Q: The target is the bacterial sulfur carrier protein ThiS: MRVTVNGESRELDASLSVADLVRSLSLSAGRIAVEINEEVVPRDAYAARRLAAGDRVEIVHFVGGG

The starting design is a 94-residue minibinder: GLGDALEAEFELVLRSLAETLTDVDVSPGPRREYSAASKRLGIRVAILFVPAPKPADRRVKVFVVLPDGRIHLPIFPDDVTKEEVAAYIEEVIQ

Backbone model:
């Protein structure tokens, strides 16, 4: 399936979750926020939220110590 | 790039918020995004400029992460002022 991640088109496996996407990009869930189609995906929903064809995903990194 | 003047204005918004936030750090990313954090208040803010060919489709997305983990995502047209964004963020963190 085809989605947009941070303005770039990507071809992804049709069964991926947000958690899978974040992991595949080697991102730390604690340092980011994820938005799909202008709606926030809460961190506790990453594993349950499936990506769909045409989804527009924004992943934002926050600076600061952990 | 498109919206460079607006991007510079929102960098100034983040720096203006530093008078309210400590530990301000502006981090350039692969997209036009800027962020700041306050360890004392436990909040994080990011501002993302979303370009588009038509001005009416351009957006400024503001991510505000509260101490309890809630995230506010106000989305503004690209003609939003730095004062309007700052006022929203100040209201949310109170």
């Amino acid at each position: 399936m085809r989605v947009t991640v941070n303005g770039e088109s990507r071809e992804l496996d049709a069964s991926l979750s947000v958690a899978d996407l974040v992991r595949s990009l080697s991102l730390s869930a604690g340092r980011i926020a994820v938005e799909i189609n202008e709606e926030v995906v809460p961190r506790d929903a990453y594993a349950a939220r499936r990506l769909a064809a045409g989804d527009r995903v924004e992943i934002v990194h926050f600076v600061g110590g952990g | 790039g498109l919206g460079d003047a607006l991007e510079a204005e929102f960098e100034l918004v983040l720096r203006s918020l530093a008078e309210t936030l400590t530990d301000v750090d502006v981090s350039p990313g692969p997209r036009r995004e800027y962020s700041a954090a306050s360890k004392r208040l436990g909040i994080r803010v990011a501002i993302l400029f979303v370009p588009a060919p038509k001005p009416a489709d351009r957006r400024v997305k503001v991510f505000v992460v509260l101490p309890d983990g809630r995230i506010h995502l106000p989305i503004f047209p690209d003609d939003v002022t730095k004062e309007e964004v700052a006022a929203y963020i100040e209201e949310v963190i109170q």

Where do they meet?

A: Mostly along the binder's strands. Its Phe63 lies against target Ala33, Glu35, Val60 and Phe62, while its Arg31 and Lys61 form salt bridges with target Glu58 and Glu35, respectively. All structures and substitution effects here are inferred from computational predictions, not measured.

Q: Each candidate alters the best binder so far, the reference. What does lysine in place of Asp25 do?

A: It is predicted to be damaging. Asp25 has no steady target contact, yet the candidate cannot be placed on ThiS with confidence. The contacts do not explain why.

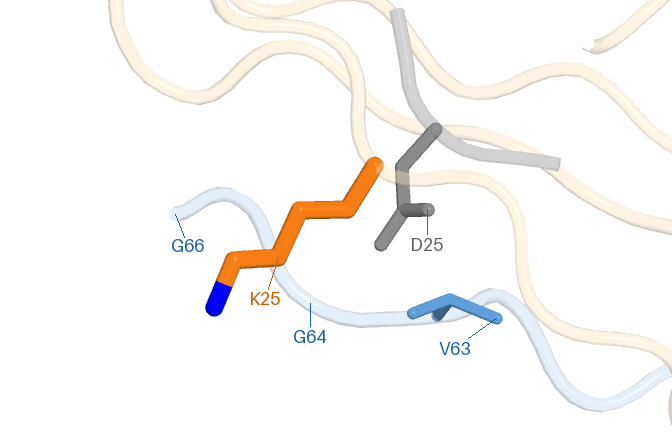
Lysine in place of Asp25, with target Val63, Gly64 and Gly66; close-ups show old side chains gray, new ones orange and target residues blue. Only one of the repeated predictions is pictured each time, with dashes for its possible hydrogen bonds; only those that persist from model to model count as bonds in the text.

Q: What about serine in place of Arg31, with valine in place of Ala36?

A: The pair is predicted to destabilize the complex greatly, leaving no reliable pose. Serine is probably too short to reach target Asn6 and Glu58 as Arg31 does. Ala36 has no steady contact, but its substitution may also contribute.

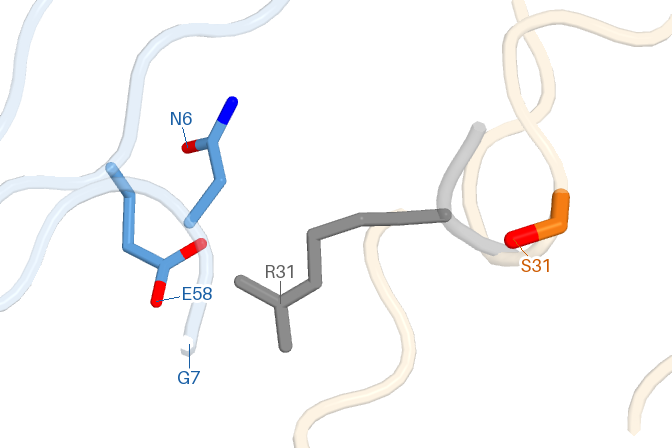
Serine in place of Arg31, overlaid on the reference pose, with target Asn6, Gly7 and Glu58.

Q: And glutamate in place of Ser35, with proline in place of Arg44?

A: Severe damage is predicted, and the binding mode becomes uncertain. Both original residues touch target Phe62 and hydrogen-bond to the backbone of the target's tail. Proline may disrupt its strand, and glutamate may crowd the tail.

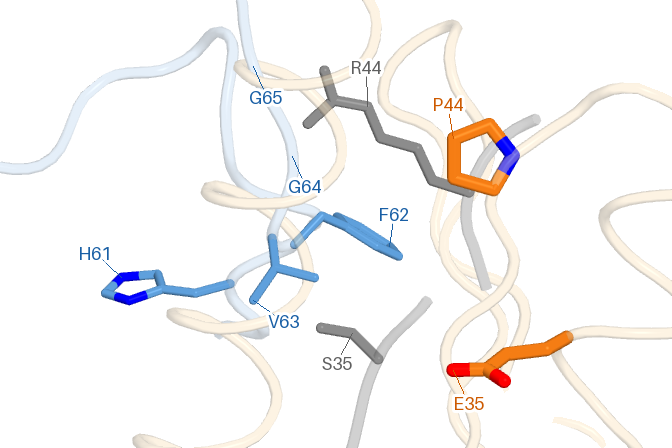
Glutamate in place of Ser35 and proline in place of Arg44, overlaid on the reference pose, with target His61 through Gly65.

Q: Asparagine in place of Glu33, with valine in place of Arg44?

A: This is predicted to destabilize the complex, and no dependable pose emerges. Glu33 only grazes target Ile59 through His61, while Arg44 reaches Phe62 and Gly65. Losing that reach may matter, though neither substitution is isolated.

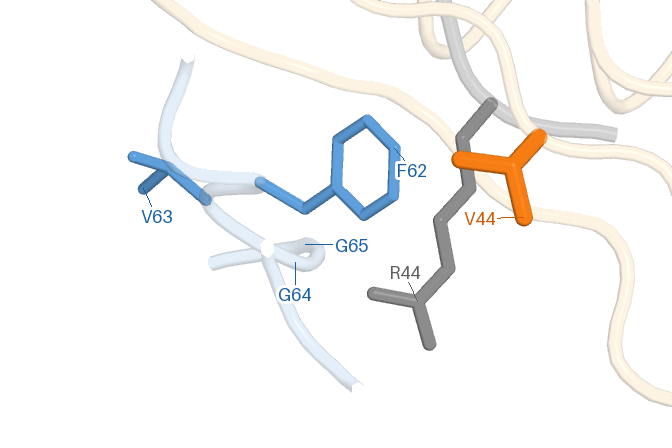
Valine in place of Arg44, with target Phe62 through Gly65.

Q: Phenylalanine in place of Asp23, with threonine in place of Val24?

A: Together they are predicted to be advantageous, and both enter the reference. Phe23 makes no steady contact, and Thr24 just brushes target Val63. Elsewhere, binder Glu33 gains contact with target Val60 and a hydrogen bond to the His61 backbone, and binder Ser35 settles against Val63, though binder Phe63 leaves target Ala33. The benefit may be indirect, through a shift in how the strands sit.

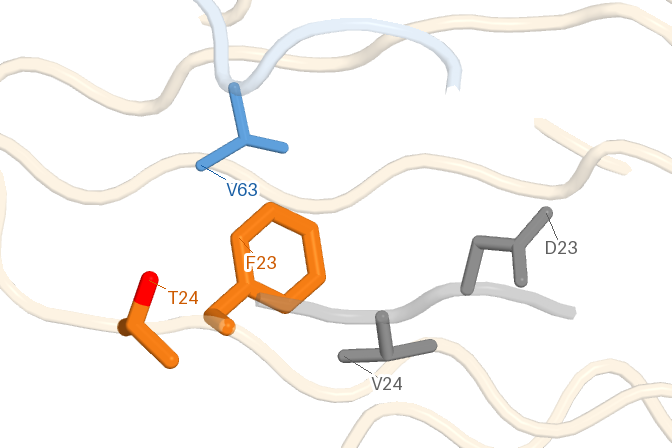
Phenylalanine in place of Asp23 and threonine in place of Val24, with the binders superimposed and target Val63 drawn.

Q: How about leucine in place of Ala37, with tyrosine in place of Arg44?

A: That candidate is predicted to be damaging. Leu37 loses a faint touch on the target's tail. Tyr44 keeps target Phe62 but lacks the hydrogen bond Arg44 now makes to the Gly30 backbone. Binder Glu33 also loses its new contacts, and Ser35 comes off Phe62, apparently outweighing added packing on target Ala33.

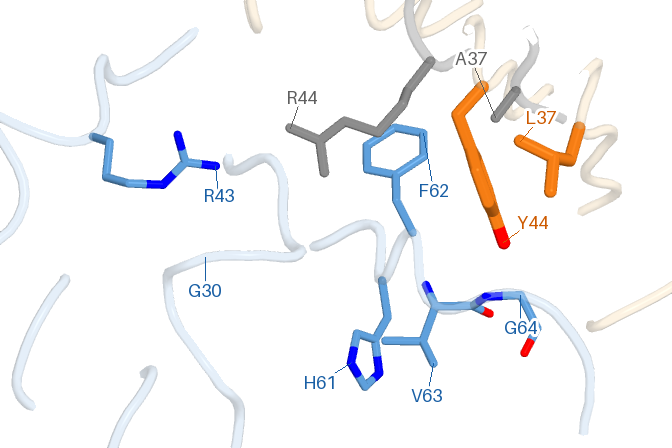
Leucine in place of Ala37 and tyrosine in place of Arg44, with target Gly30, Arg43 and His61 through Gly64.

Q: Glutamate in place of Ile75?

A: It is predicted to destabilize the complex sharply, with no trustworthy placement. Ile75 rests against target Glu38, so the substitution likely trades packing for repulsion between two acids.

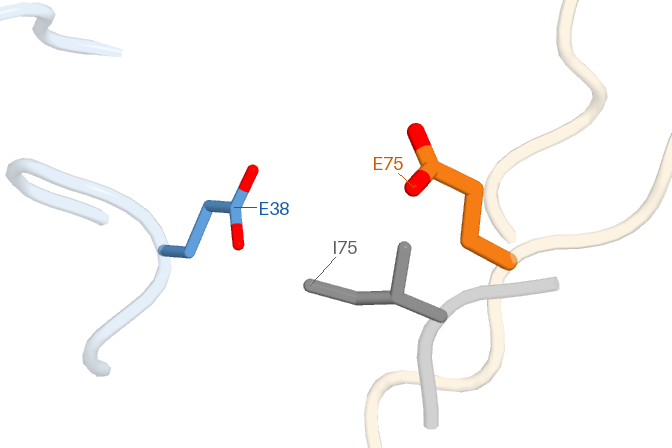
Glutamate in place of Ile75, with target Glu38.

Q: Proline in place of Lys39, with glutamate in place of Val65?

A: These are predicted to stabilize the complex greatly, and both are carried forward. Glu65 keeps valine's contact with target Phe62 and adds a salt bridge to target Arg43. Binder Phe63 and Ile71 gain packing on target Ala33, and Ile71 on Phe62. Pro39, in a loop, gives up lysine's glancing contact with the tail. The charge pair is a plausible cause, but proline could also help by stiffening the loop.

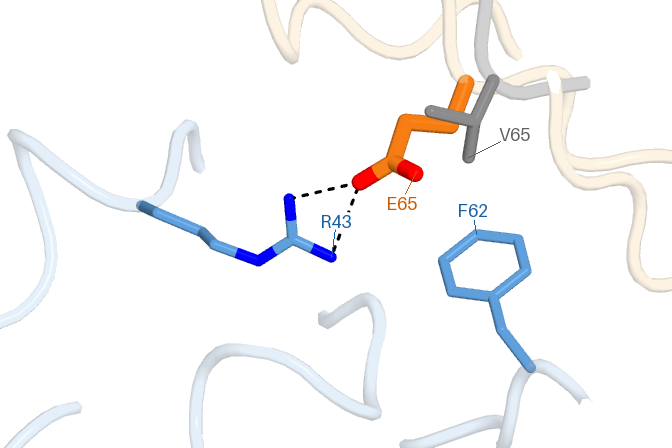
Glutamate in place of Val65, with target Arg43 and Phe62.

Q: What happens with leucine in place of Arg31?

A: The substitution is predicted to be damaging. Leucine still lies against target Asn6, but loses the hydrogen bond to it and the salt bridge to Glu58. A hydrophobic side chain may suit this polar patch poorly.

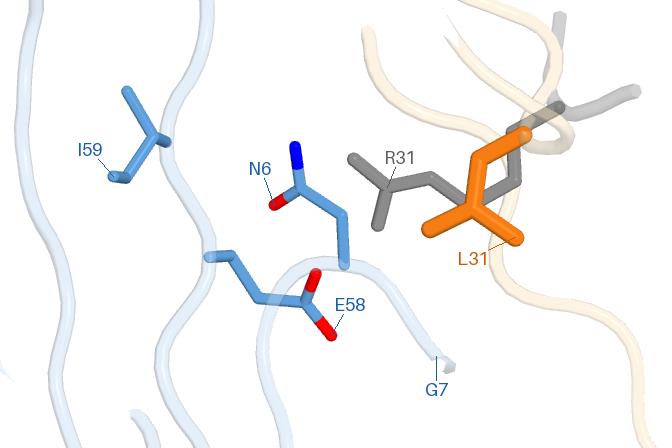
Leucine in place of Arg31, with target Asn6, Gly7, Glu58 and Ile59.

Q: And lysine in place of Arg31?

A: Lysine is predicted to be tolerated, with little change, so the reference keeps arginine. Lys31 holds no steady target contact, which suggests that arginine's bonds are dispensable and that leucine's cost has more to do with losing charge or polarity in this loop.

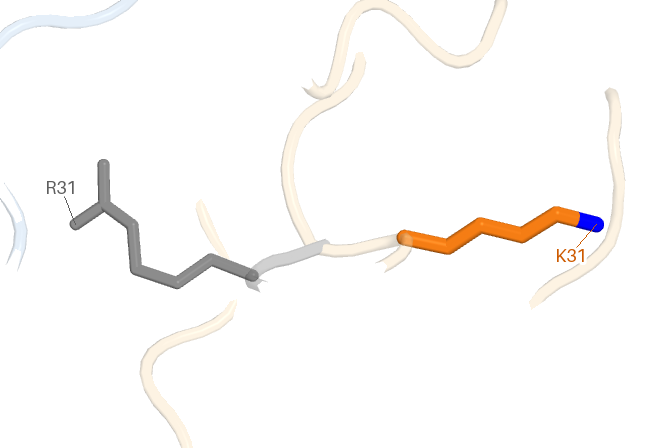
Lysine in place of Arg31, with the binders superimposed and no target residue close enough to draw.

Q: Histidine in place of Glu33, with tyrosine in place of Ala36?

A: The combination is predicted to destabilize the complex. His33 preserves the contact with target Val60 and the bond to the His61 backbone, even adding packing on His61. Tyr36, like alanine, only skims target Val63. Binder Arg31 moves its hydrogen bond to the backbone of target Asn6, but such small differences offer no clear explanation.

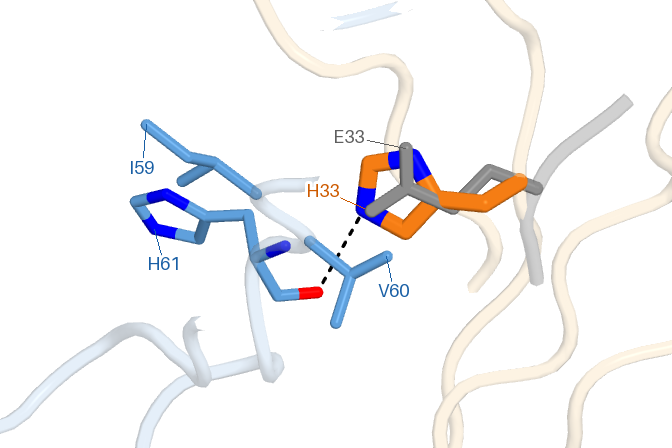
Histidine in place of Glu33, with target Ile59, Val60 and His61.

Q: Tyrosine in place of both Glu33 and Ile71?

A: This is predicted to be highly damaging. Tyr33 stays on target Val60 but loses the His61 backbone bond. Tyr71 gains target Arg43 and hydrogen bonds to the Val34 and Val41 backbone, yet leaves Phe62, and binder Arg31 loses its bond to Asn6. Either ring may distort the fit despite the new contacts.

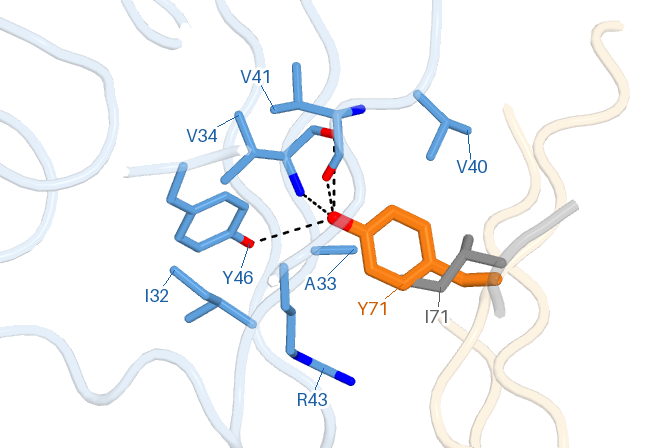
Tyrosine in place of Ile71, with target residues including Ala33, Val34, Val40, Val41 and Arg43.

Q: Lysine in place of Pro74?

A: It is predicted to be advantageous and joins the reference. Neither residue contacts the target steadily, but binder Val26 now meets target His61, Arg44 bonds to the target's Val63 backbone, and Lys61 adds a salt bridge to target Glu58. Removing proline may let the strand adopt a more regular shape.

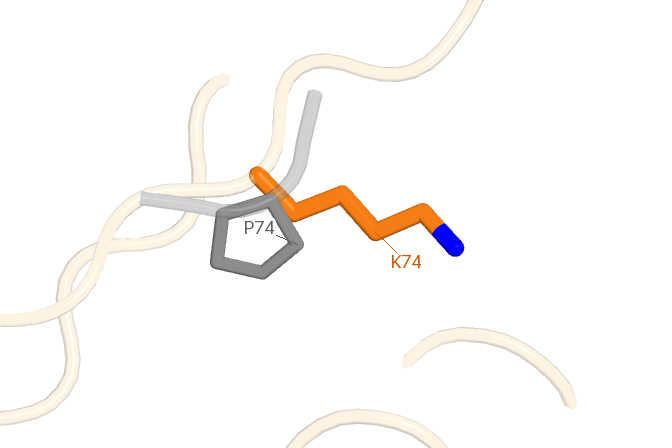
Lysine in place of Pro74, with no target residue close enough to draw.

Q: What about histidine in place of Lys61?

A: The effect is predicted to be about neutral, and the reference stays. A hydrogen bond to target Glu35 replaces the salt bridges to Glu35 and Glu58, so a polar partner for this acidic patch seems sufficient.

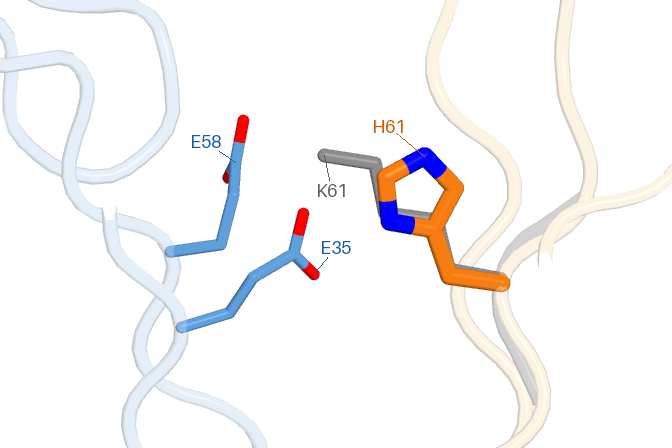
Histidine in place of Lys61, with target Glu35 and Glu58.

Q: Methionine in place of Pro28, with phenylalanine in place of Ala46?

A: They are predicted to destabilize the complex severely. Met28 loses proline's contact with target His61. Phe46 reaches His61 as well as Val60 and Phe62, but binder Val26 and Glu33 lose their hold on that stretch. The larger ring may wedge the surfaces apart, or the loop may need its proline.

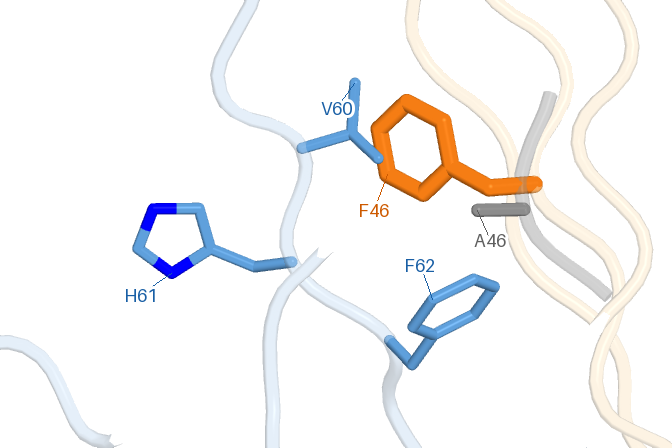
Phenylalanine in place of Ala46, with target Val60, His61 and Phe62.

Q: Aspartate in place of Leu48, with histidine in place of Lys61?

A: This candidate is predicted to be very damaging and has no convincing pose. Since histidine alone is tolerated, aspartate is the likely cause, by itself or in combination. Leu48 lies against target Glu58 and Val60, where an acid would probably lose packing and repel Glu58.

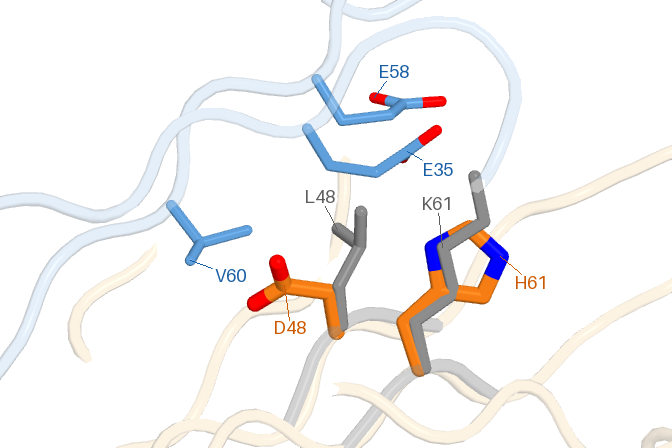
Aspartate in place of Leu48 and histidine in place of Lys61, overlaid on the reference pose, with target Glu35, Glu58 and Val60.

Q: Which design comes out best overall?

A: The one carrying Phe23, Thr24, Pro39, Glu65 and Lys74. Its interface is modelled with confidence and predicted to be far more favorable than the starting one.

Its sequence is: GLGDALEAEFELVLRSLAETLTFTDVSPGPRREYSAASPRLGIRVAILFVPAPKPADRRVKVFVELPDGRIHLKIFPDDVTKEEVAAYIEEVIQ

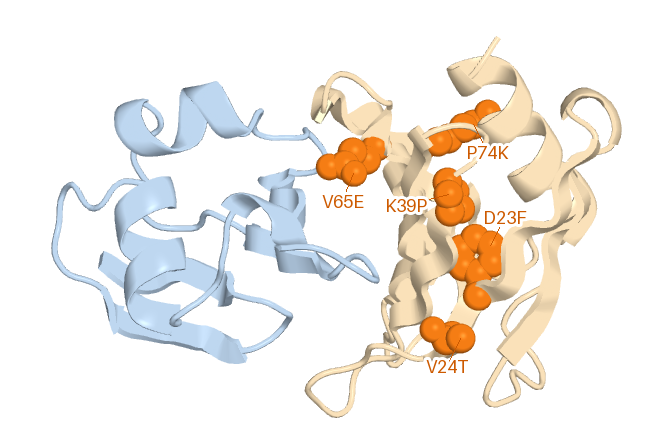
The final complex, with the target pale blue, the binder pale orange and side chains that differ from the start as orange spheres.

Q: So what does ThiS want from a binder?

A: The predictions favor a hydrophobic sheet face, with binder Ala46, Leu48, Phe63, Ile71 and Leu73 covering target Ala33, Val40, Val60 and Phe62. Beside it, binder Glu33, Ser35 and Arg44 hydrogen-bond to the target backbone at His61 and Val63. Every candidate replacing one of those three fares worse, though always with two substitutions at once.

Around that core, they favor complementary polar residues: an acid at binder position 65 facing target Arg43, lysine or histidine at 61 facing target Glu35, and arginine or lysine in the loop at 31. Positions without steady contact matter too, with lysine preferred to proline at 74.

They argue against acids at binder positions 48 and 75, next to target glutamates, and against leucine at 31. More tentatively, since the evidence comes from paired substitutions, they disfavor bulky rings at 33, 46 and 71 and proline at 44.